# Self-Test: Mutations in a Minibinder Against an Allene Oxide Cyclase Barrel-Like Domain Protein

The target is an allene oxide cyclase barrel-like domain-containing protein from Sphaerisporangium.

Target sequence: MAALVTALSGASLAVLPPISASAATVPAPTIPAISATALKPVGKPAARSAVKAPEFTYYARFLVNTRPPHAKPGDSWVTYLALYDVKKNRVGDGSARCTAAMVTRQGVIAQCTRVLRTKAGQLTLLGMDDRLGAPPWTSTAAILGGTGRYAGMTGSARVTVTQRNVVFRIHPLG

Starting minibinder, the first template: MSDDYDDDDFDSDEVISKVELDSPEEDAAAKRFLARKGKTKFTMSDLVEFFKGLDKKDPKILN

Modelled complex:
């Protein structure tokens, strides 16, 4: 008896052309983080010129440092800092929390969040530290903003960690 | 950790074996700065003076 074979389903598969994993390296950073500053109430006529705000530097000494001598991956430690200006005046304090992301024979790669606090407000920094070999170690951190005088601040900081001190070179601007 | 006469715990006498700077121009400025002082290494006090000059764009430091 007739075996009916229905080979009907031919061309219904308009399978998608190649996935356009086009290099949509969309510059997400072009989201106007700058216009976040522009969205704030404008109190001063010269706020726009802050694009190249002057650099400034804070100096610090460790008051507390709980870094273990033999950090393991995932270990965290904290520091507490006395903060000084160039005239060695105490201007505030600071803290950091660091986490060891990788440990090698040469040292530790850490991620550190730091807050610097003065009478004018707080400044938040985040970056990775390559603590390889003996101090000093220099790294770059992002300015994540702040409060008071530091409100709306962007840019970077160079952080130099020595055996007894920390130097923060603050470069405001994106 | 010493508690003797550190000026409110800021240790300006610490010797800094090397300093990583932001650019070749800053590296050259650091070498000139140390040469003027007759030194090969920064103390922390020297470093403060040097970075103060960089921050203020002092021609004596930049040139």
């Amino acid at each position: 008896m007739a075996a009916l074979v229905t080979a009907l389903s031919g061309a219904s598969l308009a399978v998608l052309p190649p996935i356009s994993a086009s290099a949509a390296t969309v510059p997400a950073p072009t989201i106007p983080a700058i216009s976040a500053t522009a969205l704030k109430p404008v109190g001063k006529p010269a706020a726009r010129s802050a694009v190249k705000a002057p650099e400034f530097t804070y100096y610090a000494r460790f008051l507390v440092n709980t870094r273990p001598p033999h950090a393991k991956p995932g270990d965290s430690w904290v520091t507490y800092l006395a903060l000084y200006d160039v005239k060695k005046n105490r201007v505030g304090d600071g803290s950091a929390r660091c986490t060891a992301a990788m440990v090698t024979r040469q040292g530790v790669i850490a991620q550190c969040t730091r807050v610097l606090r003065t009478k004018a407000g707080q400044l938040t920094l985040l970056g990775m530290d390559d603590r390889l070999g003996a101090p000093p170690w220099t790294s770059t951190a992002a300015i994540l903003g702040g409060t008071g005088r530091y409100a709306g601040m962007t840019g970077s900081a160079r952080v130099t960690v020595t055996q007894r001190n920390v130097v923060f070179r603050i470069h405001p601007l994106g | 950790m010493s508690d003797d006469y550190d000026d409110d715990d800021f240790d300006s006498d610490e010797v800094i074996s090397k300093v990583e700077l932001d650019s070749p121009e800053e590296d050259a400025a650091a070498k000139r700065f140390l040469a003027r002082k007759g030194k090969t290494k920064f103390t922390m006090s020297d470093l403060v003076e040097f970075f103060k000059g960089l921050d203020k764009k002092d021609p004596k430091i930049l040139n």

Every structure and every outcome here is computed by a model; nobody has tested any of these effects at the bench.

## Mutant 1

With respect to the target, is the p.Lys57Glu variant predicted to be an improvement on the template?

Prediction: No, roughly equal. The template stays as it is. Binder Lys57 sits in a loop near the C-terminus and forms a salt bridge with the target's Glu55. Glu57 has no steady contact, as expected when one acid faces another. The backbone hydrogen bond from binder Asp8 to target Tyr84 also disappears. That the ranking hardly moves suggests these contacts add little.

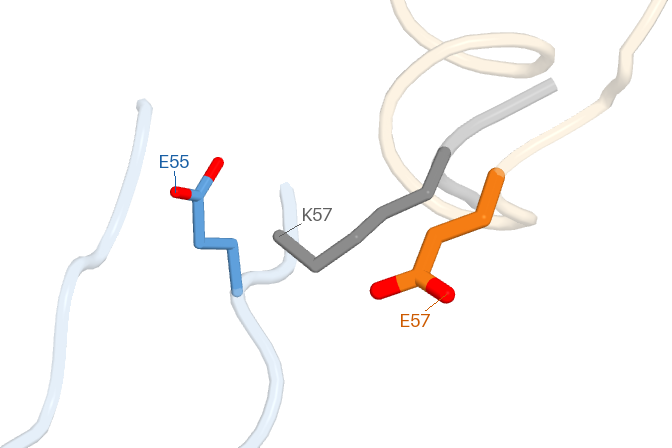
Close-up of p.Lys57Glu near target Glu55, with the old side chain in gray, the new one in orange and the target's residue in blue. The close-ups each come from a single predicted structure, whose polar contacts are dashed; the description keeps to bonds found in a majority of the models.

## Mutant 2

Any binding benefit from p.Glu14Ser?

Prediction: None. It's a severe liability, and the template is kept. Binder Glu14 lies in the long N-terminal loop. Its side chain hydrogen-bonds to target Thr162 and Asn165 and to the backbone of Gln163 and Arg164, and it also packs against Arg164. With Ser14 the model no longer places the binder with confidence. Serine is shorter and uncharged, so it probably cannot replace this network.

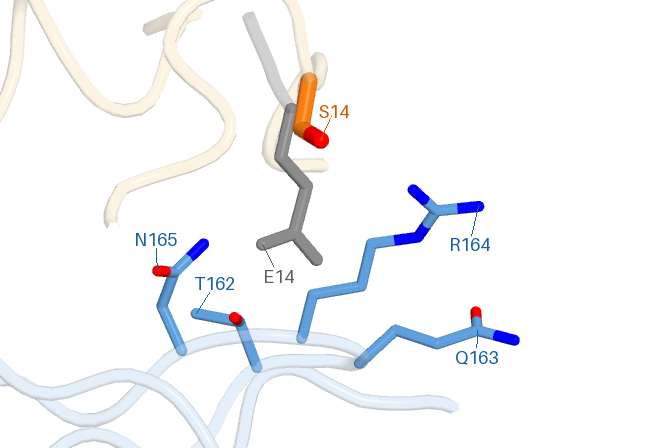
Close-up of p.Glu14Ser laid onto the template's pose, with target Thr162, Gln163, Arg164 and Asn165.

## Mutant 3

I'm worried that p.Asp8Glu, p.Asp9Asn, p.Glu20Asp and p.Phe51Trp together might wreck binding. Should I be?

Prediction: Yes, binding is expected to worsen greatly, so the template does not change. In the template, the backbones of binder Asp8 and Asp9 hydrogen-bond to target Tyr84 and Arg61. Glu20 packs against target Thr138, and Phe51, on the second helix, packs against target Val167 and Arg169. None of the four new residues has a reliable placement. Because they arrive together, the loss cannot be pinned on any one of them.

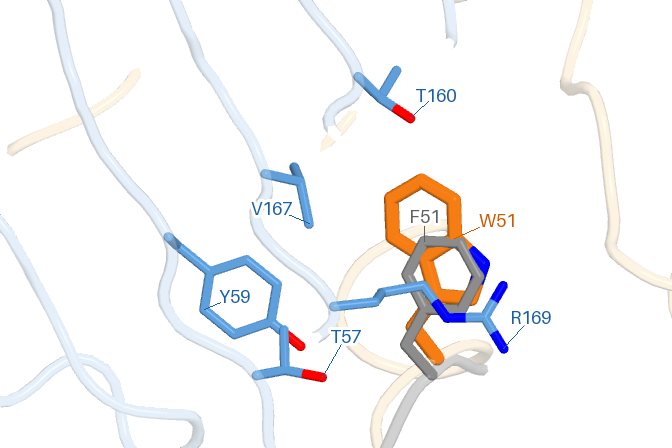
Close-up of p.Phe51Trp with target Thr57, Tyr59, Thr160, Val167 and Arg169.

## Mutant 4

Predict the outcome of p.Glu14Asp on complex formation with the target.

Prediction: Complex formation is strongly disfavoured, and the template holds. The mutation keeps the negative charge at binder position 14, yet the confident pose is lost, and with it the contacts to target Thr162, Gln163, Arg164 and Asn165. Aspartate is one carbon shorter than glutamate, so reach appears to matter here as well as charge.

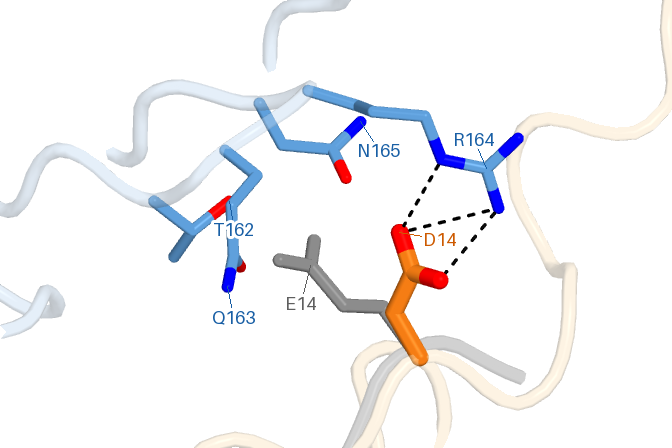
Close-up of p.Glu14Asp with target Thr162, Gln163, Arg164 and Asn165.

## Mutant 5

Is the interaction with the target likely to be reinforced by p.Glu14Asn?

Prediction: No, it is likely to be badly undermined. The template is unchanged. Asn14 can still hydrogen-bond, but it is both shorter than glutamate and neutral, and the model finds no dependable arrangement for it against the target's 162–165 stretch. This fits the idea that the site needs glutamate's length and charge together.

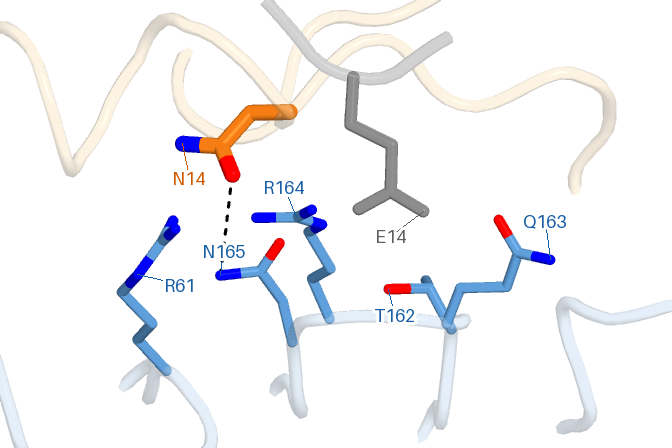
Close-up of p.Glu14Asn with target Arg61, Thr162, Gln163, Arg164 and Asn165.

## Mutant 6

Does p.Asp55Asn compromise recognition of the target?

Prediction: No, recognition improves. Asn55 is carried forward in the template. Binder Asp55, on the second helix, hydrogen-bonds to target Thr57 through both that residue's side chain and its backbone, and packs against Glu55 and Phe56. It also sits close to the like charge of target Glu55. Asn55 keeps the side-chain hydrogen bond to Thr57 and the packing on Glu55, but loses the other contacts. Relief from acid-acid repulsion is the likely reason for the gain.

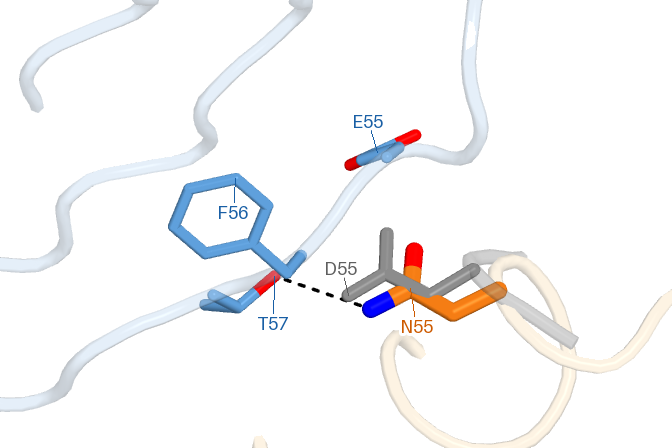
Close-up of p.Asp55Asn with target Glu55, Phe56 and Thr57.

## Mutant 7

With respect to the target, is the p.Val48Thr variant predicted to be an improvement on the template?

Prediction: No, a step backward. Val48 stays. This second-helix residue packs against target Tyr59 and Val86, and Thr48 touches the same two. The list of contacts therefore explains little, although threonine's added polarity may suit this nonpolar spot less well. Elsewhere, binder Asp22 now comes close to the like charge of target Glu55, which may also contribute.

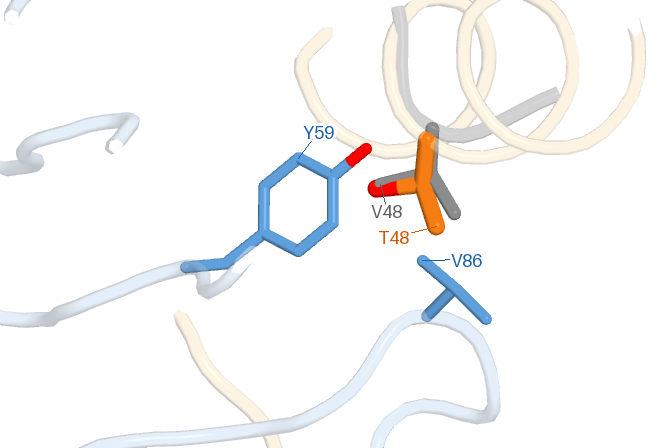
Close-up of p.Val48Thr with target Tyr59 and Val86.

## Mutant 8

Any binding benefit from p.Asp9Glu combined with p.Glu14Asp?

Prediction: None. The pair is a heavy liability, and the template remains. Binder Asp9 offers a backbone hydrogen bond to target Arg61, while Glu14 holds its network around target residues 162–165. Neither replacement is confidently placed. Since p.Glu14Asp is already predicted to be this damaging alone, it could account for the result, leaving the effect of p.Asp9Glu unknown.

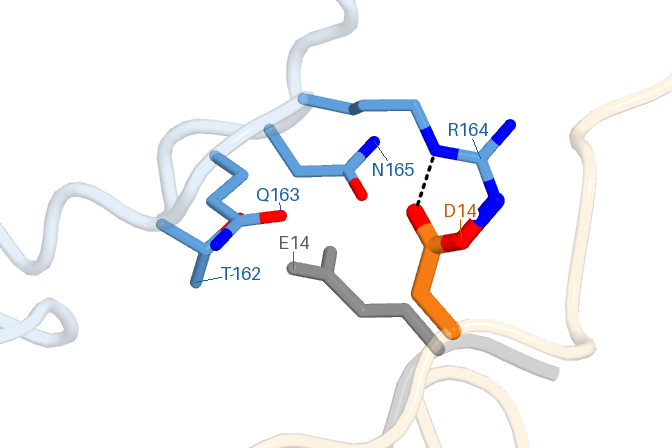
Close-up of p.Glu14Asp with target Thr162, Gln163, Arg164 and Asn165.

## Mutant 9

I'm worried that p.Asp11Asn, p.Glu26Ala, p.Val48Ile and p.Asn55Leu might wreck binding. Should I be?

Prediction: Yes, a large loss is expected, and the template carries on unaltered. Two of these mutations remove acids that form salt bridges: binder Asp11 with target Arg164, and Glu26 with target Arg169. The others change Val48, which packs on target Tyr59 and Val86, and Asn55, which hydrogen-bonds to target Thr57. The modelled pose becomes unreliable. Losing two charge pairs is a plausible cause, but the four effects cannot be separated.

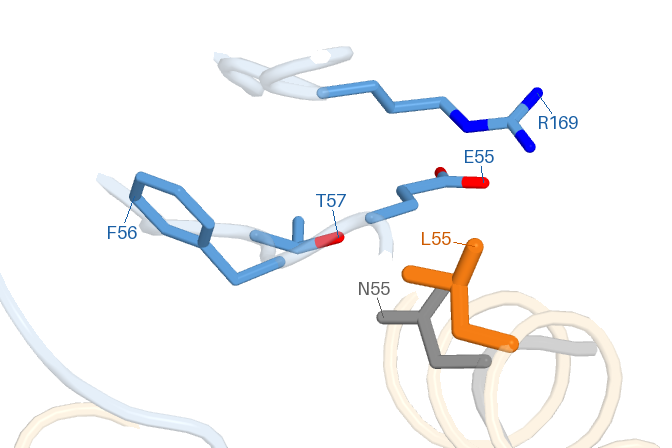
Close-up of p.Asn55Leu laid onto the template's pose, with target Glu55, Phe56, Thr57 and Arg169.

## Mutant 10

Predict the outcome of p.Lys37Arg plus p.Lys52Asp on complex formation with the target.

Prediction: Complex formation is strongly favoured, and both mutations enter the template. Binder position 37, on the first helix, has no steady target contact before or after. Position 52, on the second helix, goes from none to packing against target Val86. One such contact seems too little to explain so large a gain, and the pair is not tested separately.

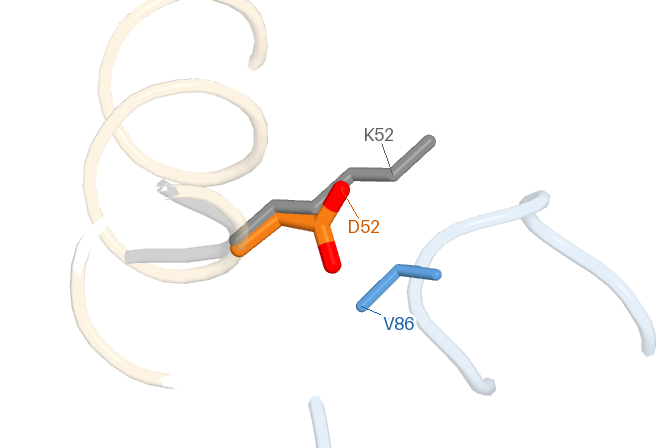
Close-up of p.Lys52Asp with target Val86.

## Mutant 11

Is the interaction with the target likely to be reinforced by p.Tyr5Gln, p.Ile16Glu, p.Asp22Ser and p.Leu54Met?

Prediction: No, it is likely to be severely undermined. The template is retained. Binder Asp22 forms salt bridges with target Arg158 and Arg169 and a hydrogen bond with His171; an uncharged serine cannot restore those salt bridges. Ile16 packs against target Pro136 and Thr162, where glutamate brings a charge. Leu54 only grazes target Arg169, and Tyr5 makes no steady contact. The first two changes look the more costly, but that is an inference from a mixed set.

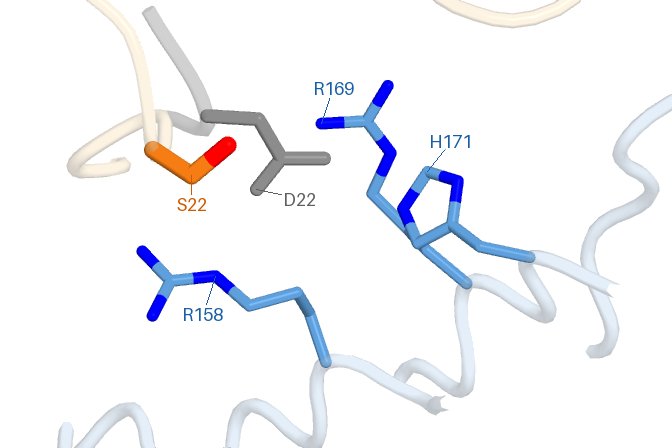
Close-up of p.Asp22Ser laid onto the template's pose, with target Arg158, Arg169 and His171.

## Mutant 12

Does p.Phe51Tyr compromise recognition of the target?

Prediction: No, recognition is essentially unaffected, and the template keeps Phe51. Tyr51 packs against target Val167 and Arg169 just as phenylalanine does. Both side chains are aromatic and similar in size, which probably explains the tie.

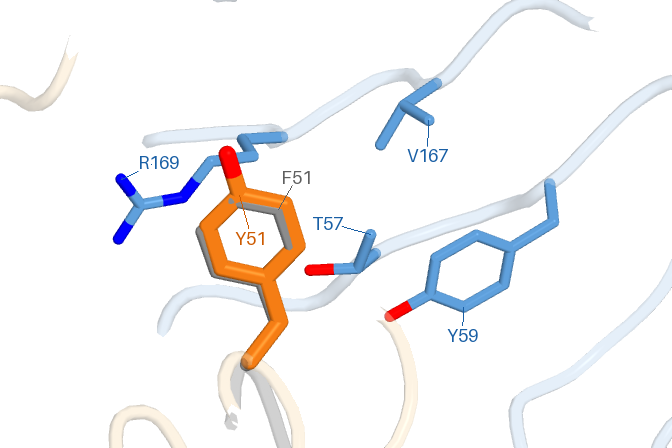
Close-up of p.Phe51Tyr with target Thr57, Tyr59, Val167 and Arg169.

## Mutant 13

With respect to the target, is the p.Met44Lys variant predicted to be an improvement on the template?

Prediction: No, a long step backward. Met44 remains in the template. This second-helix side chain packs against target Asn165 and Val167. Lys44 has no trustworthy placement, probably because a charged group is a poor substitute for a nonpolar one beside Val167.

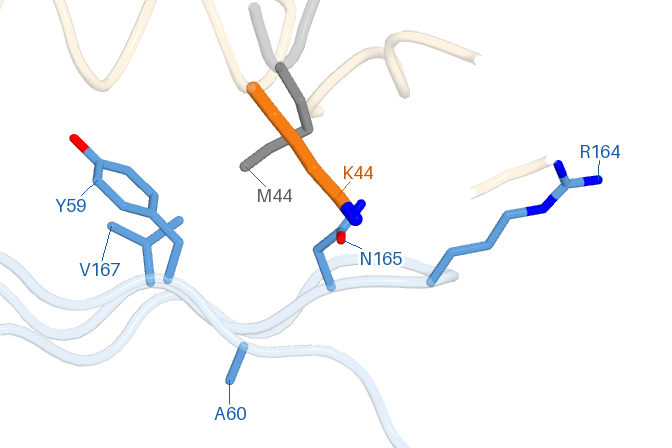
Close-up of p.Met44Lys laid onto the template's pose, with target Tyr59, Ala60, Arg164, Asn165 and Val167.

## Mutant 14

Any binding benefit from p.Ser12Asp, p.Val19Ile, p.Ser45Gly and p.Phe51Tyr together?

Prediction: Yes, a predicted benefit, and all four join the template. Binder Asp12 gains a salt bridge with target Lys88, Ile19 now packs on target Thr160, and Tyr51 adds target Tyr59 to its earlier partners. Position 45 still makes only a glancing contact with Lys88. There are losses too: binder Asp11 gives up its packing on target Arg164 and its backbone hydrogen bond to Asn165, and Ile16 leaves Pro136. The new opposite-charge pair may help, but no single mutation earns the credit; p.Phe51Tyr alone is neutral in the earlier template.

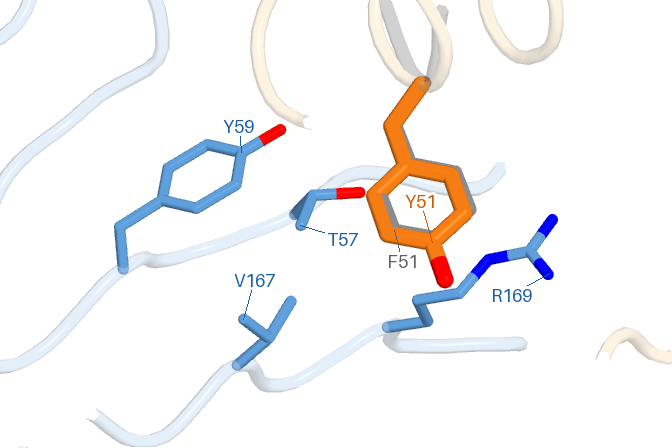
Close-up of p.Phe51Tyr with target Thr57, Tyr59, Val167 and Arg169.

## Mutant 15

I'm worried that p.Glu20Phe with p.Tyr51Ile might wreck binding. Should I be?

Prediction: Yes, binding is predicted to worsen, so neither mutation is adopted. Binder Phe20 only skims target Thr138 and Arg158, whereas Glu20 packs on Thr138. Ile51 gives up target Tyr59, Val167 and Arg169 and packs on Thr57 instead. Losing the broad aromatic ring at position 51 may matter, though the two changes are not separated.

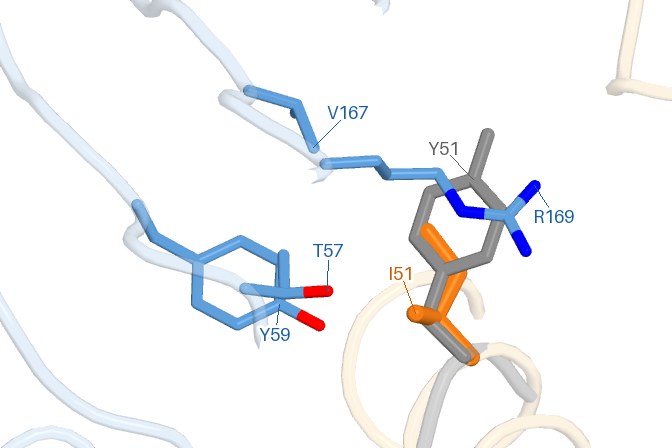
Close-up of p.Tyr51Ile with target Thr57, Tyr59, Val167 and Arg169.

## Mutant 16

Predict the outcome of p.Glu14Trp, p.Met44Asn, p.Tyr51Asp and p.Asn55Arg on complex formation with the target.

Prediction: Complex formation is strongly disfavoured, and the template stands. The set replaces the Glu14 network, the packing of binder Met44 on target Asn165 and Val167, the aromatic contacts of Tyr51, and the hydrogen bond from Asn55 to target Thr57. No confident arrangement survives. Tryptophan cannot supply glutamate's charge, but the shares of the four remain unknown.

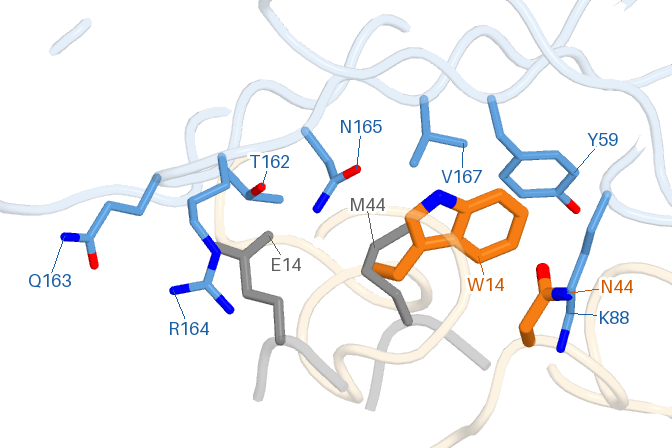
Close-up of p.Glu14Trp and p.Met44Asn laid onto the template's pose, with target Tyr59, Lys88, Thr162, Gln163, Arg164, Asn165 and Val167.

## Mutant 17

Is the interaction with the target likely to be reinforced by p.Asp11Gly, p.Asp12Glu, p.Met44Val and p.Leu54Phe?

Prediction: No, it is likely to be greatly undermined. The template is not replaced. Gly11 cannot form the salt bridge that binder Asp11 makes with target Arg164, and Val44 is smaller than the methionine that packs on target Asn165 and Val167. Glu12 keeps the charge that pairs with target Lys88, and Leu54 barely meets Arg169 to begin with. The first two are the likelier culprits, without proof.

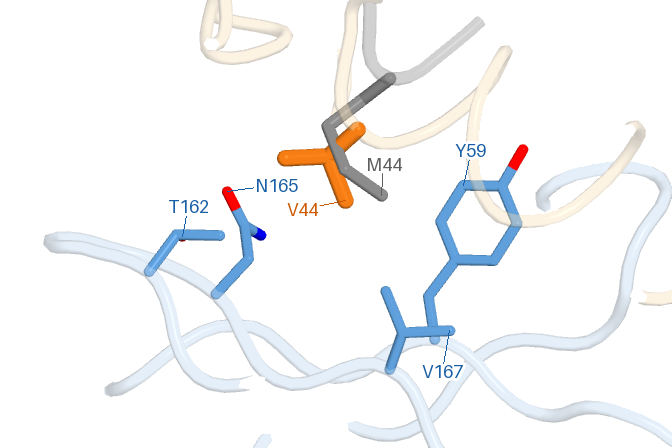
Close-up of p.Met44Val with target Tyr59, Thr162, Asn165 and Val167.

## Mutant 18

Does the set p.Glu14Arg, p.Glu20Asn, p.Glu26Asp and p.Tyr51Ile compromise recognition of the target?

Prediction: Yes, recognition is badly compromised, and the template is left alone. Arg14 places a positive charge where binder Glu14 packs against target Arg164, so repulsion is a reasonable suspicion. The set also alters Glu20 on target Thr138, the salt bridge from Glu26 to target Arg169, and Tyr51's aromatic packing. All four may contribute.

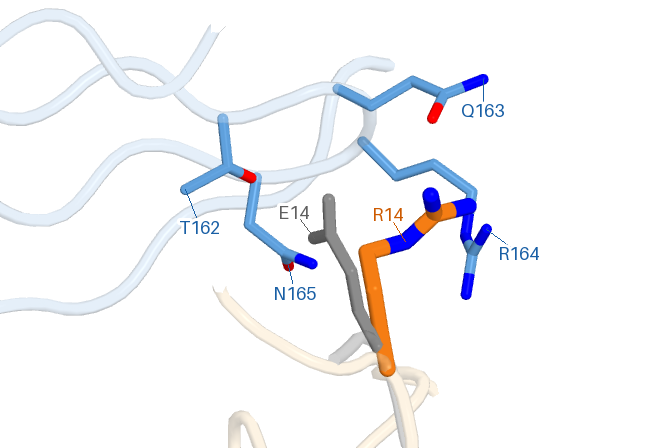
Close-up of p.Glu14Arg laid onto the template's pose, with target Thr162, Gln163, Arg164 and Asn165.

## The final design

The template from mutant 14 is the overall best, and is predicted to be far better than the start. It carries p.Ser12Asp, p.Val19Ile, p.Lys37Arg, p.Ser45Gly, p.Phe51Tyr, p.Lys52Asp and p.Asp55Asn.

Final sequence: MSDDYDDDDFDDDEVISKIELDSPEEDAAAKRFLARRGKTKFTMGDLVEFYDGLNKKDPKILN

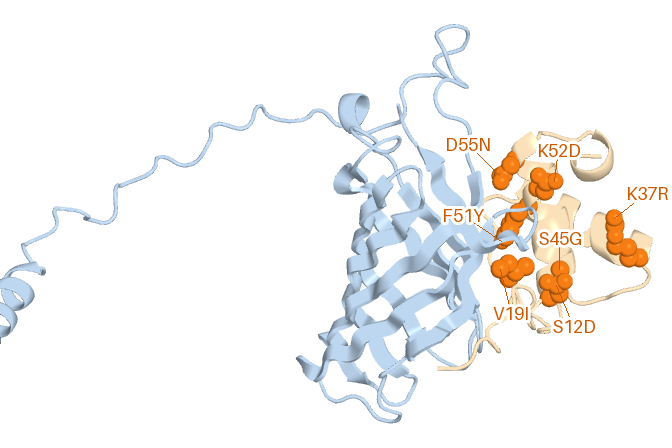
The whole final complex, with the target in pale blue, the binder in pale orange and the side chains that differ from the start as orange spheres.

## What this target wants from a binder

The predictions most clearly favor glutamate at binder position 14, facing target residues 162–165. Serine, aspartate and asparagine each fail there alone, so both length and charge seem to count.

On the second helix, they favor a nonpolar side chain at 44, where lysine alone fails; methionine is the safe choice, since valine and asparagine appear only in failing groups. Valine at 48 is favored over threonine. Position 51 accepts phenylalanine or tyrosine, while isoleucine appears only in sets that do worse. At 55, neutral asparagine is favored over aspartate, which sits near the target's own Glu55.

The target's basic residues, Arg158, Arg164, Arg169 and Lys88, meet binder acids at 22, 11, 26 and 12. Keeping those acids looks prudent, though they are changed only in groups. Position 57 appears tolerant, and the large gain from changing 37 and 52 together remains unexplained.

What to avoid, then, is shortening or neutralizing Glu14, putting a positive charge at 44, and placing an acid at 55.